Antibody Fv design against a DUF2249 domain-containing protein

A histidine on one of the target's helices lay against the starting antibody, near a hydrophobic patch bordered by charged side chains. The target was a DUF2249 domain-containing protein from Hyphomicrobiales. All structures were computed, so every effect on binding is a prediction rather than a measurement.

Target sequence: MTEAVTTERVLDVREIPPYQRHEIIPRLFDRLEPGQSMQIVVDHDPRPLRQFFASVHGEDCEWSYLEQGPDVWRVRLRRAA

Starting Fv: VH: QVQLKESGPGLVAPSQSLSITCTVSGFSLRWYNVNWVRQPPGKGLEWLGMILLKGKKNYNSALKSRLSISKDNSKSQVFLKMNSLHTDDTARYYCAREVILVMDYWGQGTTLTVSS VL: DIQMTQSPASLSASVGETVTITCRASGNVDDFLAWYQQKQGKSPQLLVYYASNLADGVPSRFSGSGSGTQYSLKINSLQPEDFGSYYCQHSYVTPYTFGGGTKLEIK

Numbering is sequential along each chain. Binder residues carry VH or VL, and the rest are the target's. Each step mutated the parent, the best design up to then, and was compared with it.

Step 1 combined VH L52I/L53V with VL F32L. In CDR-H2, VH Leu52 had touched Ser55 and Val56, and VH Leu53 had touched Phe52 and Val56. VL Phe32 had covered Arg47, Pro48 and Gln51. Introducing these mutations greatly decreased predicted affinity. The variant could not be placed reliably on the target, which left the cause open.

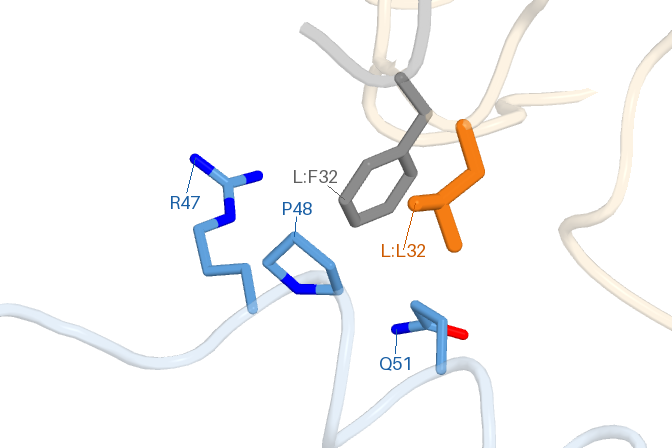
VL F32L beside Arg47, Pro48 and Gln51, with the old side chain gray, the new one orange and target residues blue. Throughout, dashed lines are the polar contacts of just the one model drawn; the text counts only contacts that most of the models share.

Step 2 was VH Y32F/L53I/I100T. Besides VH Leu53, it replaced VH Tyr32, which had rested on His22 and hydrogen-bonded to Glu23, and VH Ile100, which had reached from CDR-H3 to His22, Pro48, Leu49 and Phe52. The variant showed much poorer predicted binding and no dependable pose. A polar threonine in that largely hydrophobic patch was a plausible cause.

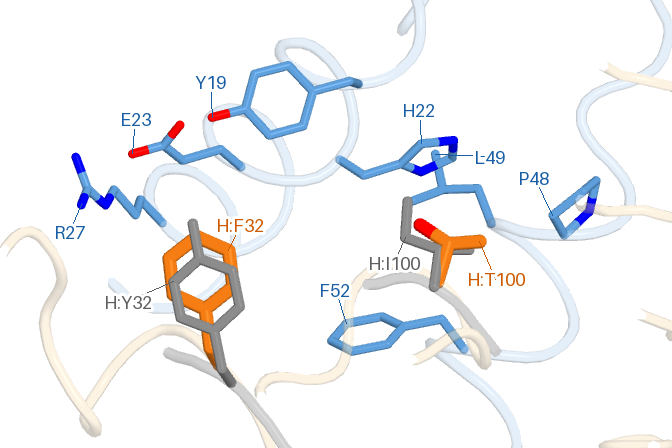
VH I100T/Y32F with His22, Glu23, Pro48, Leu49 and Phe52.

Step 3 joined VH L53F/D104K to VL F32M, changing the same leucine and phenylalanine along with VH Asp104, which had no lasting target contact. Predicted binding suffered badly. With the pose uncertain, the added bulk, the reversed charge and the lost ring could not be told apart.

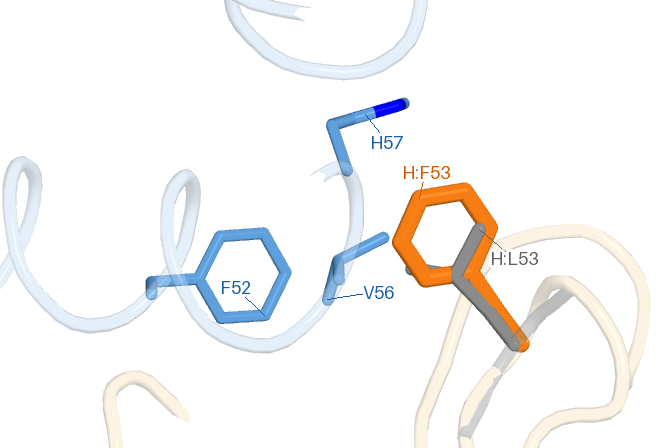
VH L53F laid onto the parent's pose, near Phe52, Val56 and His57.

Step 4 made VH W31Y/I100W and VL F32L. VH Trp31 had lain on Arg27 and Asp30, while the other two residues flanked Pro48. These mutations sharply decreased predicted affinity, and no trustworthy pose emerged. Tryptophan may have been too large for the isoleucine's place.

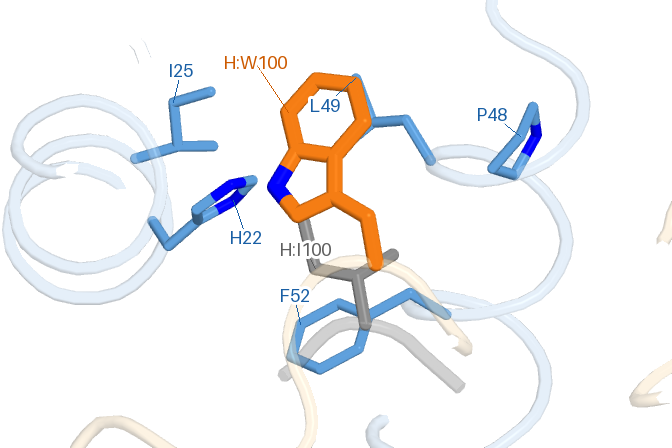
VH I100W among His22, Ile25, Pro48, Leu49 and Phe52.

Step 5 was VL Y96R, at a CDR-L3 tyrosine with no steady hold on the target. The variant showed poorer predicted binding. The arginine made no steady contact either, but VH Ile100 lost Phe52, suggesting an indirect effect on CDR-H3.

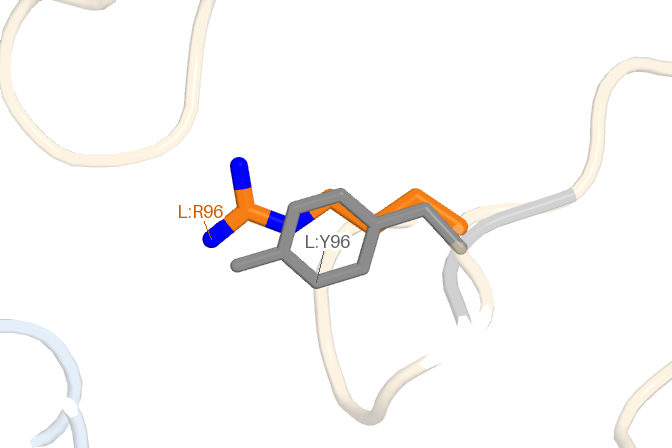
VL Y96R, with no target residue close enough to draw.

Step 6 combined VH R30T/Y32S with VL F32I. VH Arg30 had only grazed Asp30, VH Tyr32 had engaged His22 and Glu23, and VL Phe32 had covered Arg47, Pro48 and Gln51. Predicted binding improved, and this became the parent. VH Thr30 hydrogen-bonded to Asp30, VH Ser32 had no steady contact, and VL Ile32 just brushed Gln51. Elsewhere, VH Trp31 reached Glu23, and salt bridges formed from VH Arg97 to Glu23 and from VH Lys54 to Asp60, although VL Asp30 lost its backbone hydrogen bond to Arg47. Smaller side chains may have let VH settle closer, but no single mutation could be credited.

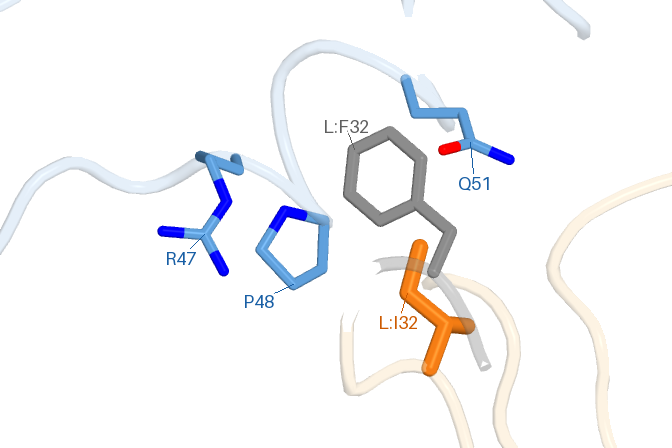
VL F32I beside Arg47, Pro48 and Gln51.

Step 7 paired VH T30K/L101Y with VL Y50M. VH Thr30 had bonded to Asp30, VH Leu101 had touched Pro48, Gln51 and Phe52, and VL Tyr50 had lain against His22 and Pro48. Introducing them greatly decreased predicted affinity. The pose was unreliable, and any of these disturbed contacts could have mattered.

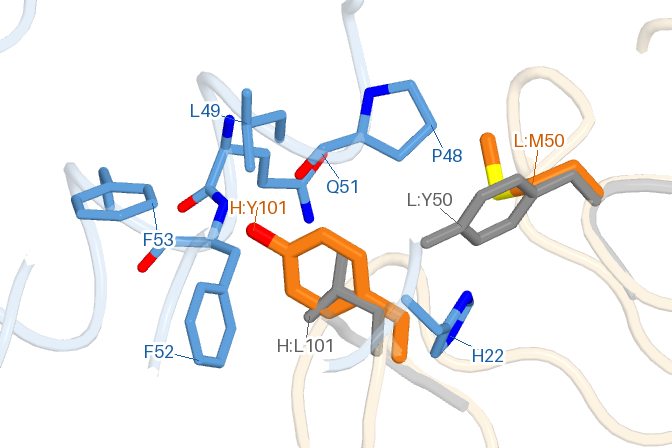
VH L101Y and VL Y50M laid onto the parent's pose, near His22, Pro48, Gln51 and Phe52.

Step 8 made VH S32Y/I100P and VL S91G. VH Ser32 had no steady partner and VL Ser91 scarcely met Gln51, whereas VH Ile100 by now touched Pro26 as well as His22, Pro48, Leu49 and Phe52. The variant showed far poorer predicted binding, without a credible pose. Proline may have bent CDR-H3 and underfilled the patch, though it was not tested alone.

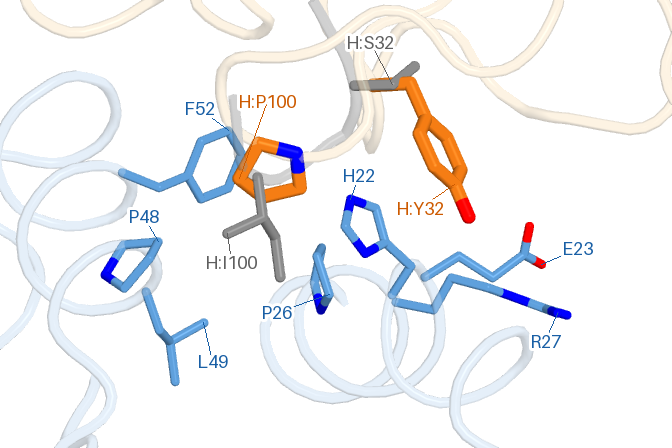
VH I100P/S32Y laid onto the parent's pose, near His22, Glu23, Pro26 and Phe52.

Step 9 was VH L53N/V99M/I100V. VH Leu53 had rested on Val56, and VH Val99, next to the isoleucine, had touched His22 and Glu23, with a backbone hydrogen bond to His22. Predicted binding suffered. VH Asn53 only skimmed Asp30 and Val56, VH Met99 reached Tyr19 but lost the backbone bond, and VH Val100 let go of Pro26 and Pro48. VH Thr30 and VH Trp31 also lost contacts. New packing by VH Asp104 and VL Ile32 apparently did not make up for a looser fit.

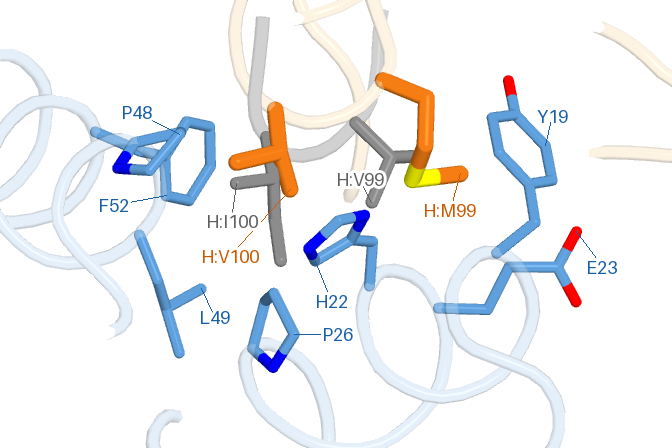
VH I100V/V99M with Tyr19, His22, Glu23, Pro26, Pro48 and Phe52.

Step 10 was VH V102K, at a CDR-H3 valine that had leaned on His22. Introducing it greatly decreased predicted affinity and left the pose unresolved. A flexible, positively charged side chain may have been a poor neighbor for the histidine ring.

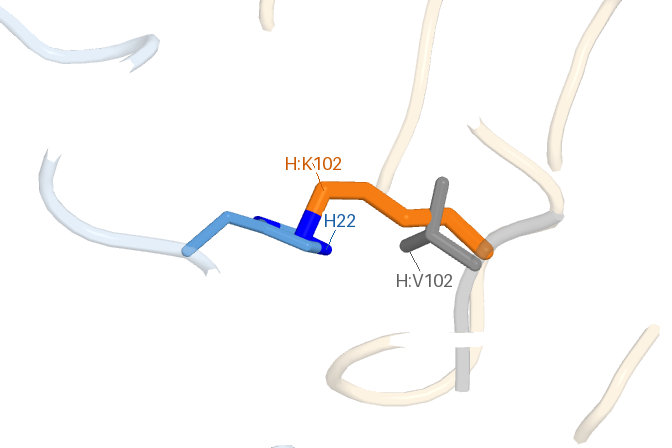
VH V102K laid onto the parent's pose, beside His22.

Step 11 made VH I100T alone, replacing the side chain that spanned the hydrophobic patch. The variant showed much poorer predicted binding. Threonine kept His22 and Phe52 but lost Pro26, Pro48 and Leu49. The links from VH Thr30 to Asp30, VH Lys54 to Asp60 and VH Val102 to His22 also went, while VH Lys54 and VL Ile32 found other packing. Threonine branches like isoleucine, so its shorter reach and polarity were the likely trouble.

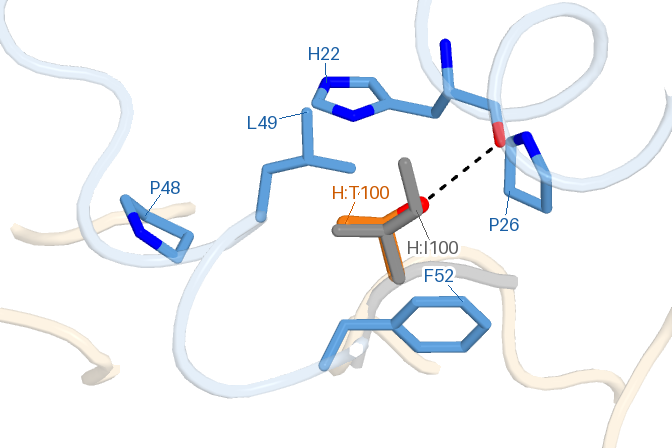
VH I100T among His22, Pro26, Pro48, Leu49 and Phe52.

Step 12 was VH V102Y, again at the valine against His22. Predicted binding improved, and the mutation was carried forward. The tyrosine both packed against His22 and hydrogen-bonded to it, and VH Lys54 gained contact with His57. A neutral ring with a hydroxyl probably suited the aromatic, polar histidine better than valine or lysine had.

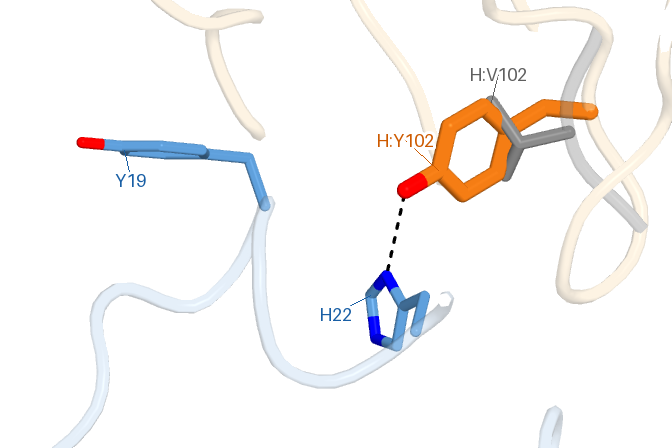
VH V102Y beside Tyr19 and His22.

Step 13 tried VL Y96R on this newer parent, where the tyrosine still had no steady target contact. Introducing it increased predicted affinity, and it was kept. The arginine made no steady contact, so the interface offered no explanation. The contrast with step 5 suggested that its effect depended on the surrounding mutations.

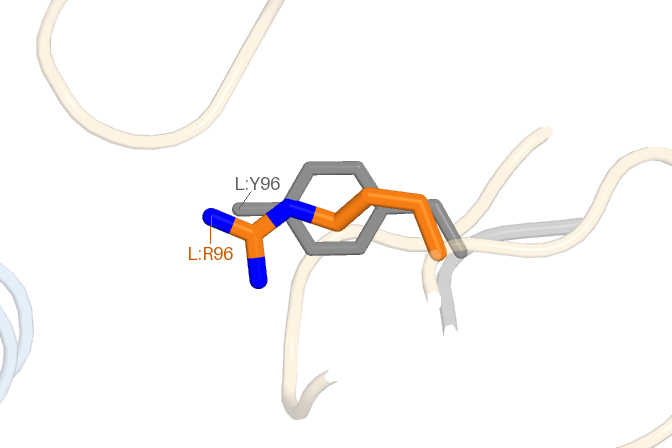
VL Y96R, with no target residue within drawing range.

Step 14 was VH R97H, at the CDR-H3 arginine paired with Glu23. The variant showed far poorer predicted binding and could not be positioned with confidence. Histidine, shorter and mostly uncharged, presumably could not sustain the salt bridge.

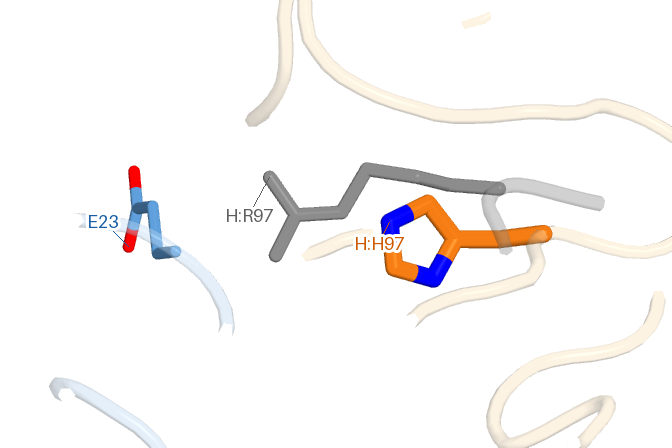
VH R97H near Glu23.

Step 15 was VL Y49W, at a framework tyrosine that had touched His22. Predicted binding suffered heavily. Tryptophan kept His22 and added Pro18, and VL Ile32 packed against Gln51, but VL Tyr50 lost His22 and VH Lys54 lost His57. The larger ring may have crowded its neighbor away from the histidine.

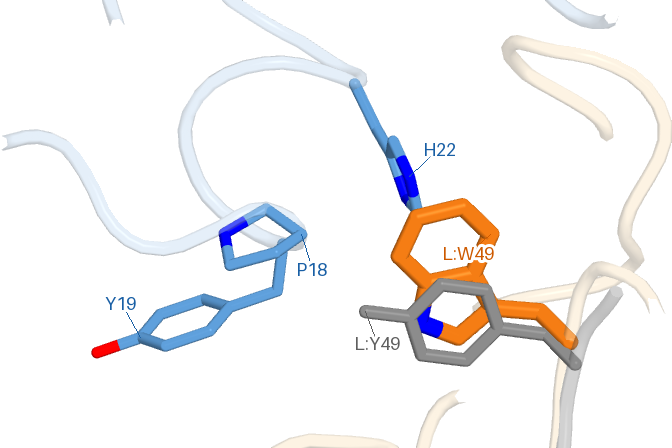
VL Y49W with Pro18, Tyr19 and His22.

Step 16 was VH I100F, at the isoleucine set among His22, Pro26, Pro48, Leu49 and Phe52. Introducing it greatly decreased predicted affinity, and no reliable pose was found. Since smaller replacements had also fared worse, the patch seemed to need isoleucine's size and shape as well as its hydrophobicity.

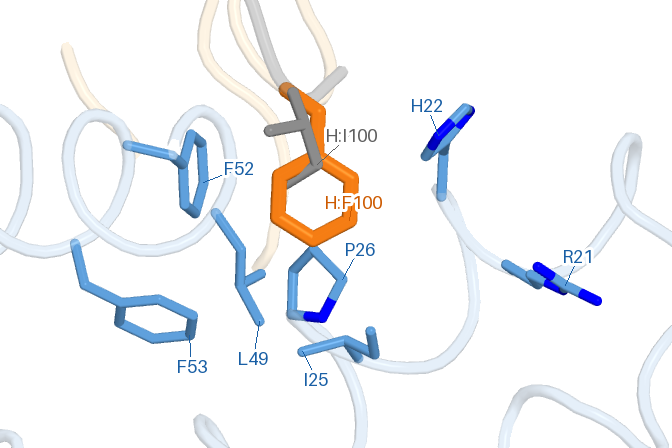
VH I100F with His22, Ile25, Pro26, Leu49 and Phe52.

The best design came from step 13 and carried VH R30T/Y32S/V102Y and VL F32I/Y96R. Its modeled interface was confident, and it was predicted to bind far better than the starting Fv.

Final Fv: VH: QVQLKESGPGLVAPSQSLSITCTVSGFSLTWSNVNWVRQPPGKGLEWLGMILLKGKKNYNSALKSRLSISKDNSKSQVFLKMNSLHTDDTARYYCAREVILYMDYWGQGTTLTVSS VL: DIQMTQSPASLSASVGETVTITCRASGNVDDILAWYQQKQGKSPQLLVYYASNLADGVPSRFSGSGSGTQYSLKINSLQPEDFGSYYCQHSYVTPRTFGGGTKLEIK

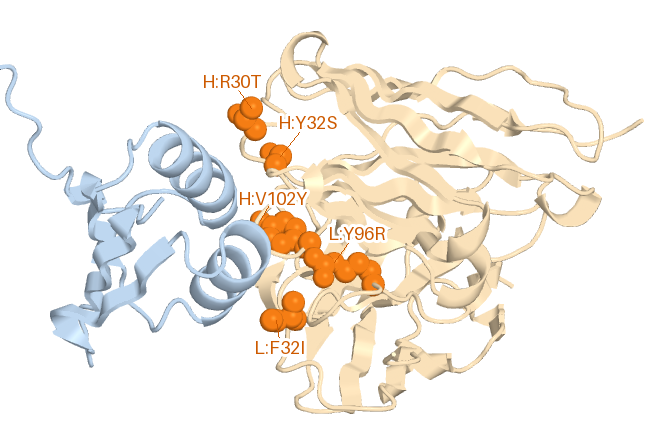
The final complex, with the target pale blue, the binder pale orange and side chains that differ from the start as orange spheres.

The predictions favored a binder that filled the patch of His22, Pro26, Pro48, Leu49 and Phe52 with VH Ile100 and surrounded His22 with VH Tyr102, VL Tyr49 and VL Tyr50. Around this core, the best model had leucines at VH 52, 53 and 101 covering Val56, Phe52 and Pro48, and VH Trp31 lying along the helix from Glu23 to Asp30. Its rim used complementary polar groups: VH Arg97 for Glu23, VH Lys54 for Asp60 (though close to the like-charged Arg79), VL Asp30 for Arg47, VH Thr30 for Asp30, and the VL Tyr92 backbone for Gln51. Smaller residues at VH 32 and VL 32 were favored only as part of a set, and VL Arg96 only in the later background. The predictions argued against polar or aromatic replacements at VH 100, lysine at VH 102, tryptophan at VL 49, and giving up the arginine that paired with Glu23.